User: The target is archaeal ribonuclease P protein component 4.

Target sequence: MRRRKDNHKARDLALQRMERLFMLAAAVHSAHPERSDRYVQIARRISTRTRVRMPRLLKRLFCKHCGSYLSASVSRVRLRDGVLTTTCLSCGEQTRRPYARPKATERFDQDRTGS

Starting nanobody, numbered sequentially: EVQLLESGGGLVQPGGSLRLSCAASGFIFLLFEMSWVRQAPGKGPEWVSGISGDTGTTYYADSVQGRFTISRDNSKNTLYLQMNSLRAEDTAVYYCARVPLPPNDPELWMLLADSRGQGTLVTVSS

The two are predicted to dock like this:
């Protein structure tokens, strides 16, 4: 019981640390892009060492190939012929996936959420 | 839980001004691109403006360029849209939207949005 509660606290701490590192990476990127990359590397190490999977929304913020923080200034996202391509401008590697509409775009015509 | 709450809409005369606000909660605001999307009655949604979380770079649809100004206050988790020189064509429900990927293409701002608010109605009429 206490080991499971302690494991839950350790997992939550790891997630909080990863989120804080991405906040720091975003905040310093304009002035010190090399620090942003370092914060991403630390967050990835936390994920590996603690075996806590990094959330998908944070995984989108760095290049899996070179570890660079991906802001709008160091990445390019393009949609062509139904394929979404993300290019890392630091190393040139690309990730391609089929286009899928996010749920939020499909909800613009809906005005009711219930009670 | 992600929440986006728009406010500031209303009835205004052509040539007038309004300022929309969007209060954000339930996520790390700084890490997300934010946008405004509008929908006029009987029409599909139309992207209006976007702003980067980390750089503060702003983007506008041609139809609003020079008249609208997007801004954000990351310390208050709030997105703004200042609308000047309003026209009847600007009549719509305006939605605040969260975008988890950094778009480099104006069309992608709307396509990649993953959350939006309930909207605020702007009516431009004599």
């Amino acid at each position: 019981m206490r080991r499971r509660k302690d494991n839950h606290k350790a997992r939550d701490l790891a997630l909080q640390r990863m989120e804080r590192l991405f906040m720091l990476a975003a905040a310093v990127h304009s002035a010190h892009p090399e620090r942003s990359d370092r914060y991403v590397q630390i967050a990835r190490r936390i994920s590996t060492r603690t075996r806590v999977r990094m959330p998908r929304l944070l995984k989108r913020l760095f290049c899996k190939h070179c570890g660079s923080y991906l802001s709008a200034s160091v990445s390019r996202v393009r949609l062509r012929d139904g394929v979404l391509t993300t290019t890392c401008l630091s190393c040139g590697e690309q990730t391609r996936r089929p286009y899928a509409r996010p749920k939020a775009t499909e909800r613009f015509d809906q005005d009711r959420t219930g009670s | 839980e992600v929440q986006l709450l728009e406010s500031g809409g209303g009835l205004v005369q052509p040539g007038g001004s309004l300022r929309l606000s969007c209060a954000a909660s339930g996520f790390i605001f700084l890490l997300f691109e934010m946008s405004w999307v509008r929908q006029a009655p009987g029409k599909g949604p139309e992207w209006v403006s976007g702003i980067s979380g980390d750089t503060g770079t702003t983007y506008y649809a041609d139809s609003v360029q020079g008249r609208f100004t997007i801004s954000r206050d990351n310390s208050k988790n709030t997105l703004y849209l200042q609308m000047n020189s309003l026209r009847a064509e600007d009549t719509a429900v305006y939605y605040c939207a969260r975008v988890p990927l950094p778009p480099n293409d104006p069309e992608l701002w709307m396509l990649l949005a993953d959350s939006r608010g309930q909207g605020t109605l702007v009516t431009v009429s004599s």

All structures and outcomes here are a structural model's predictions, unverified by measurement.

Binder N104, in CDR3, rests against target R76 and hydrogen-bonds to the backbone of V77. How would you characterise the impact of N104->D on the bound state?

Expert: The bound state is predicted to be greatly destabilised, and no reliable pose emerges. Aspartate has asparagine's shape, but its charged side chain cannot donate a hydrogen bond, which may suit the target's exposed backbone poorly. The starting design remains the reference, the best so far.

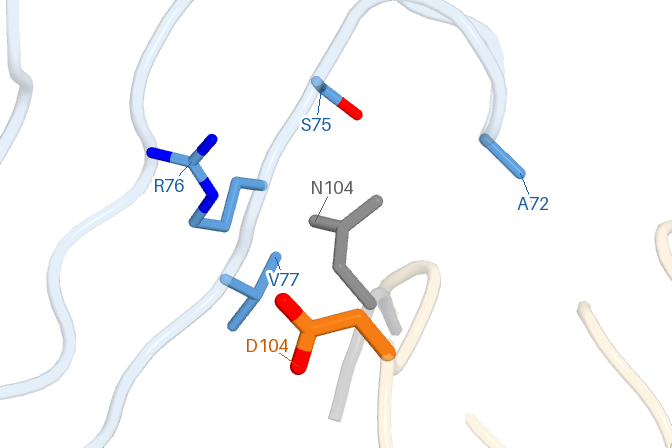
N104->D near target R76 and V77, with the old side chain gray, the new one orange and target residues blue. Dashes in these pictures mark polar contacts in a single prediction; the description keeps to bonds found in a majority of the models.

User: At that same contact with target R76 and V77, is N104->Y likely to strengthen binding?

Expert: No, it is predicted to weaken it severely. The binder cannot be placed with confidence, perhaps because the ring is too bulky to fit beside the target strand.

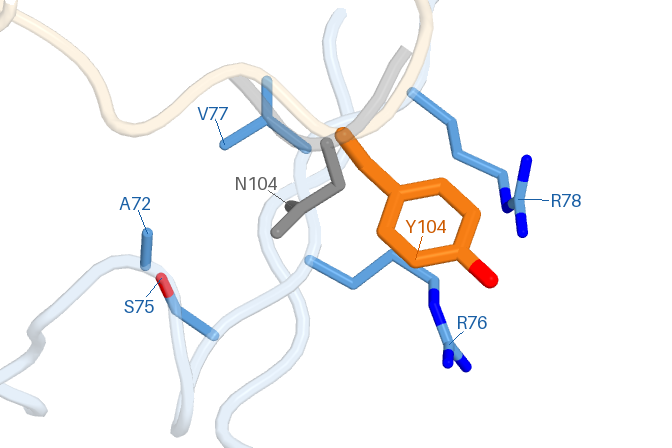
N104->Y beside target R76, V77 and R78.

User: Binder L30, in CDR1, lies against target A26. Is L30->I likely to be harmful to binding?

Expert: No, it is predicted to be beneficial, and this mutant becomes the reference. I30 covers target M23, A26 and A27, so branching nearer the backbone seems to fit this nonpolar helix face. Elsewhere, binder A113 meets target F108, while binder Q39 leaves target D109.

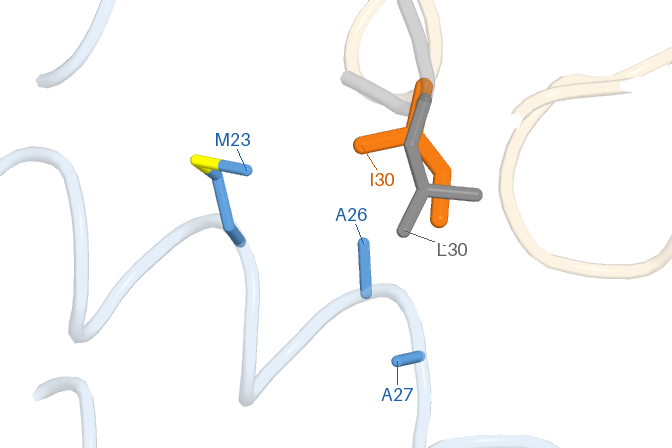
L30->I with target M23, A26 and A27.

User: Binder L108, in CDR3, contacts target V77. Does L108->T improve binding, or is it a liability?

Expert: It's a predicted liability. Threonine only grazes target V77, R78 and L79, and binder N104 loses its hydrogen bond to V77. Leucine's longer, nonpolar side chain probably helps hold the loop against the strand.

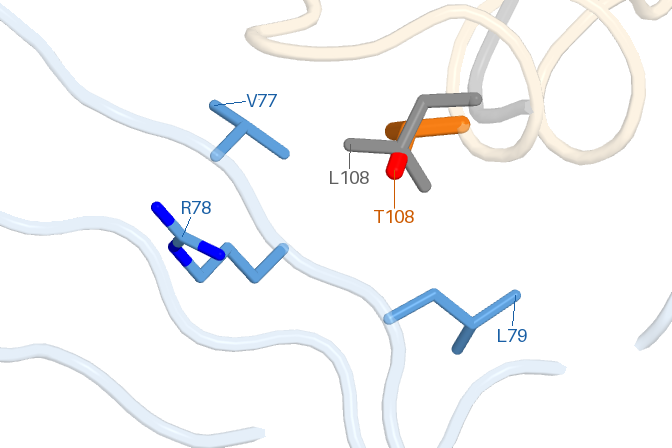
L108->T with target V77, R78 and L79.

User: Binder L31, in CDR1, sits against target F22 and L61, while S115, in CDR3, just brushes target E106. Does L31->S/S115->I compromise recognition of the target?

Expert: Yes, predicted recognition is badly compromised, leaving no dependable pose. Losing leucine's hydrophobic contacts is a plausible cause, but this mutant cannot separate the two substitutions.

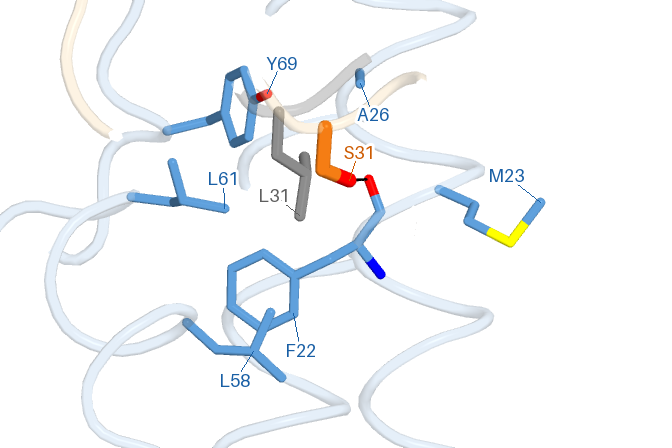
L31->S near target F22, M23 and L61.

User: Binder F32, in CDR1, contacts target L57, and N104 still meets target R76 and V77. What does F32->Y/N104->G do to the bound state?

Expert: Its predicted stability is about the same, so the reference stands. Y32 keeps the L57 contact, and G104 bonds to V77 backbone to backbone, suggesting that a close approach to the strand matters more than the asparagine itself. Binder L108 shifts from target V77 to L79, binder R116 gains a salt bridge to target D111, and binder M110 leaves target F108. Gains and losses may be cancelling.

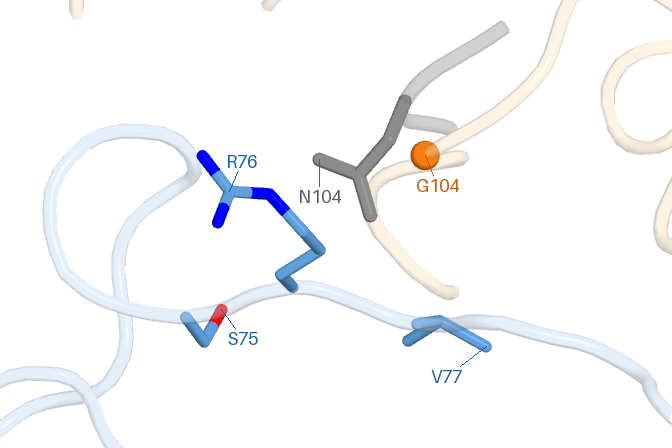
N104->G beside target S75, R76 and V77.

User: Returning to binder L31, against target F22 and L61, is L31->Q likely to strengthen binding?

Expert: No, binding is expected to be far weaker, and the model settles on no trustworthy arrangement. This substitution comes alone, so it supports the inference that the patch needs a hydrophobic partner and tolerates a polar one poorly.

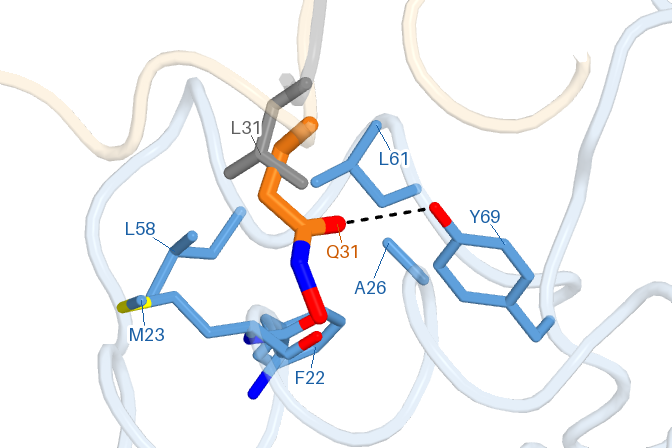
L31->Q near target F22, L58 and L61.

User: Binder F32 leans on target L57, and T55, in CDR2, skims target S30. Is F32->M/T55->Y likely to be harmful to binding?

Expert: Yes, the pair is predicted to be harmful. M32 leaves L57 and scarcely reaches target R60. Y55 hydrogen-bonds to target H29 and lies against H29, S30 and S71, but neighbouring binder D54 loses target Y69 and S71. The new contacts may not repay those lost, though neither substitution can be blamed alone.

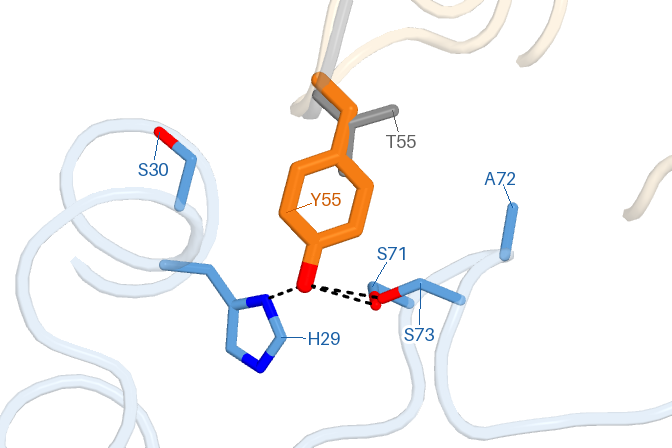
T55->Y with target H29, S30 and S71.

User: Binder I30 spans target M23, A26 and A27. Does I30->V improve binding, or is it a liability?

Expert: It's a liability in the model. Valine retains only M23. It branches like isoleucine but has one carbon fewer, apparently leaving it too small to cover the two alanines as well.

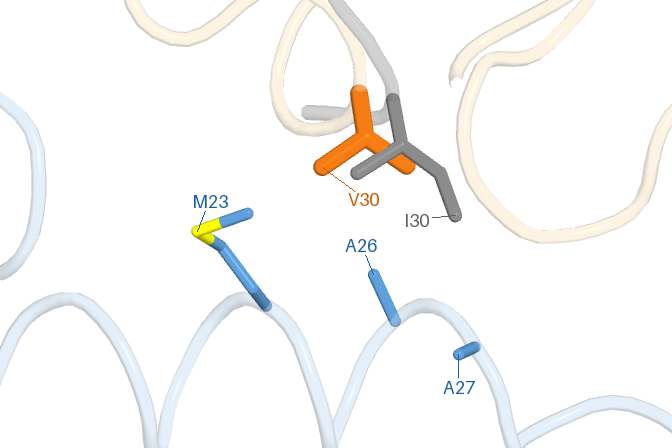
I30->V with target M23, A26 and A27.

User: Binder P100, in CDR3, rests on target R60. Does P100->D compromise recognition of the target?

Expert: Yes, recognition is predicted to suffer greatly. Yet D100 forms salt bridges with target R56 and R60, and its backbone hydrogen-bonds to R60, so the contacts do not explain the result. Stripping water from the carboxylate might cost more than the charge pairing returns.

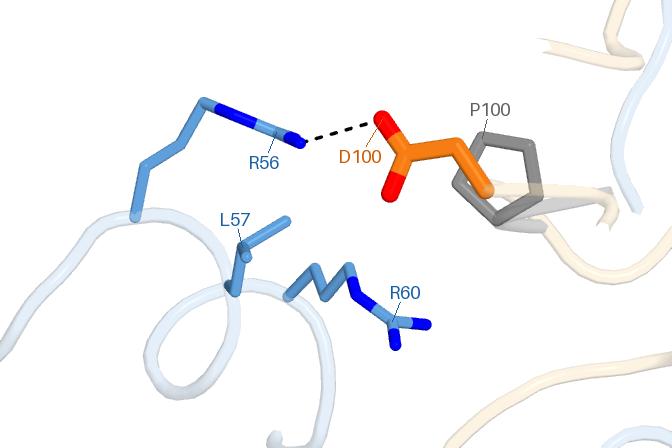
P100->D with target R56, L57 and R60.

User: With that proline still against target R60, how would you characterise the impact of P100->W on the bound state?

Expert: The modelled bound state is stabilised, making this mutant the reference. W100 lies against target R60, L84 and R97 and hydrogen-bonds to R60 through its backbone, while binder L108 picks up target L79. The broad ring probably fills space that proline leaves open, and aromatic faces pair well with arginines.

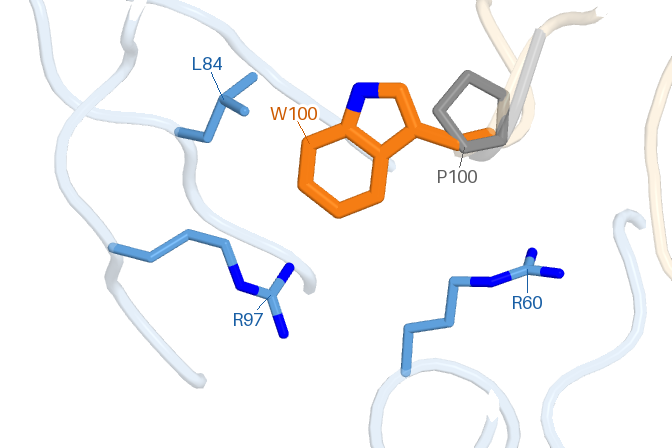
P100->W with target R60, L84 and R97.

User: In this reference, binder N104 hydrogen-bonds to the backbone of target V77. Is N104->L likely to strengthen binding?

Expert: No, predicted binding is much weaker, with no convincing pose. Leucine is close to asparagine in size, but its side chain cannot make that bond and may obstruct the backbone approach available to glycine.

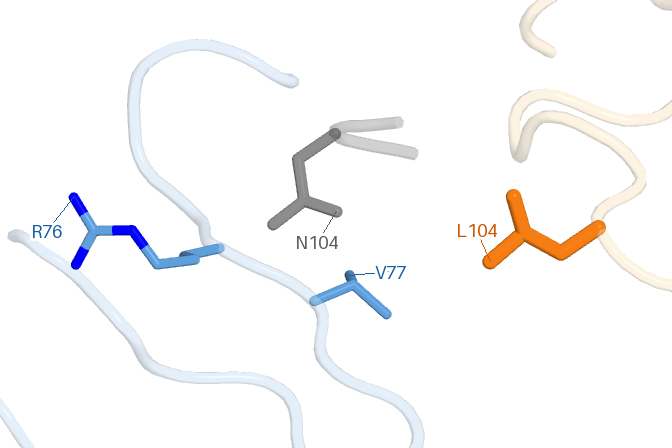
N104->L laid onto the reference's pose, beside target R76 and V77.

User: Binder W100 contacts target R60, L84 and R97. Is W100->G likely to be harmful to binding?

Expert: Yes, it is predicted to be very harmful. Glycine keeps the backbone hydrogen bond to R60 but gives up all the ring's packing, and binder D54 loses target S71. Tryptophan's advantage therefore seems to come from its side chain, though glycine may also loosen the loop.

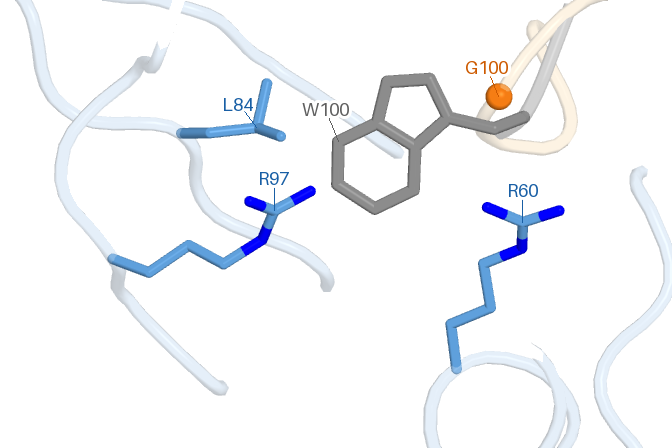
W100->G with target R60, L84 and R97.

User: Binder E33, in CDR1, grazes target A72, and T55 makes only glancing contact with target S30 and S73. Does E33->M/T55->G improve binding, or is it a liability?

Expert: It improves predicted binding, and both substitutions enter the reference. M33 still only grazes A72, and G55 has no lasting contact. Binder D54 gains a hydrogen bond to target S30 while losing A26, Y69 and S71, and binder I30 settles against target M23. These contacts offer no clear explanation. Removing a charge or letting CDR2 rearrange could help, but neither substitution is tested alone.

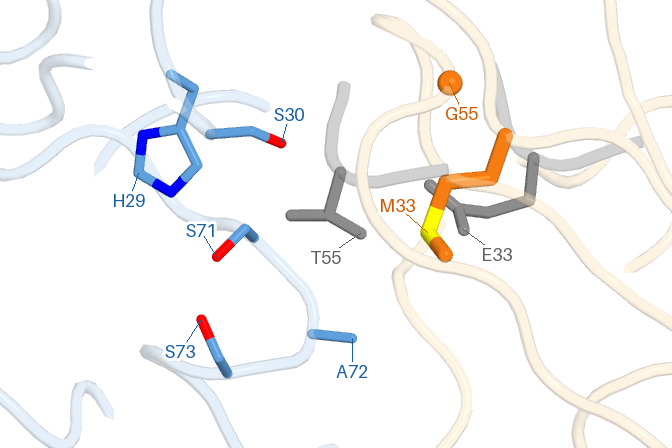
E33->M/T55->G near target S30, A72 and S73.

User: Binder Y59, in CDR2, lightly brushes target A72. Does Y59->I compromise recognition of the target?

Expert: No, predicted recognition is essentially unaffected, and the reference keeps tyrosine. I59 makes no persistent contact, so this peripheral position probably has little to lose.

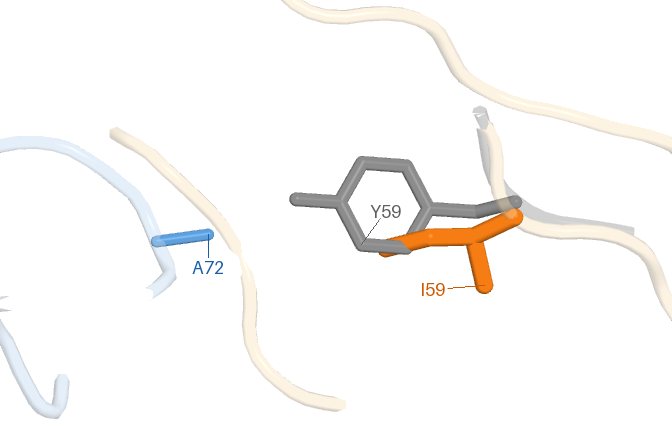
Y59->I near target A72.

User: Which mutant ranks highest overall?

Expert: The one carrying L30->I/E33->M/T55->G/P100->W. It ranks far above the start, and its interface is confidently predicted.

Its sequence: EVQLLESGGGLVQPGGSLRLSCAASGFIFILFMMSWVRQAPGKGPEWVSGISGDGGTTYYADSVQGRFTISRDNSKNTLYLQMNSLRAEDTAVYYCARVWLPPNDPELWMLLADSRGQGTLVTVSS

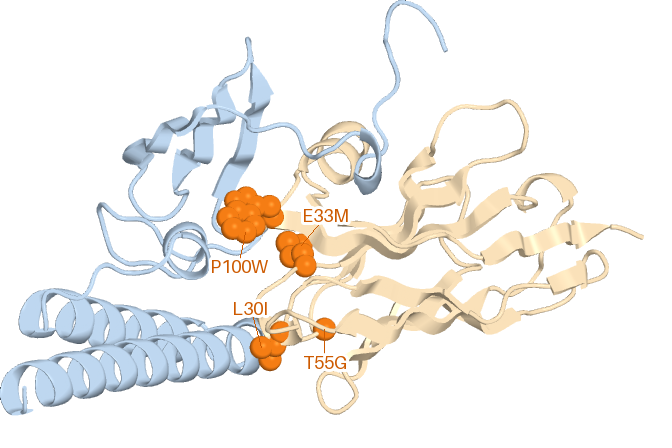
The final complex, with the target pale blue, the binder pale orange and side chains that differ from the start as orange spheres.

User: What does this target want from a binder?

Expert: The predictions favor closely fitted hydrophobic side chains along the target's helices. In CDR1, that means isoleucine at 30 for target M23, A26 and A27, leucine at 31 for target F22 and L61, and probably an aromatic ring at 32 for target L57.

In CDR3 they favor tryptophan at 100, which in the final complex lies against target R56, L57 and R60. Position 104 appears to need a hydrogen bond to the backbone of target V77, from asparagine or possibly glycine. Leucine is preferred to threonine at binder 108, although it is not among the final complex's main contacts. Binder V37, P45, Y95 and nearby residues also surround target F108, but their preferences are untested. Binder M33 and G55 are favored as a pair.

The predictions argue against a polar residue at binder 31, shortening 30 to valine, aspartate or glycine at 100, and aspartate, leucine or tyrosine at 104. Added salt bridges or extra contacts do not by themselves make a better predicted binder.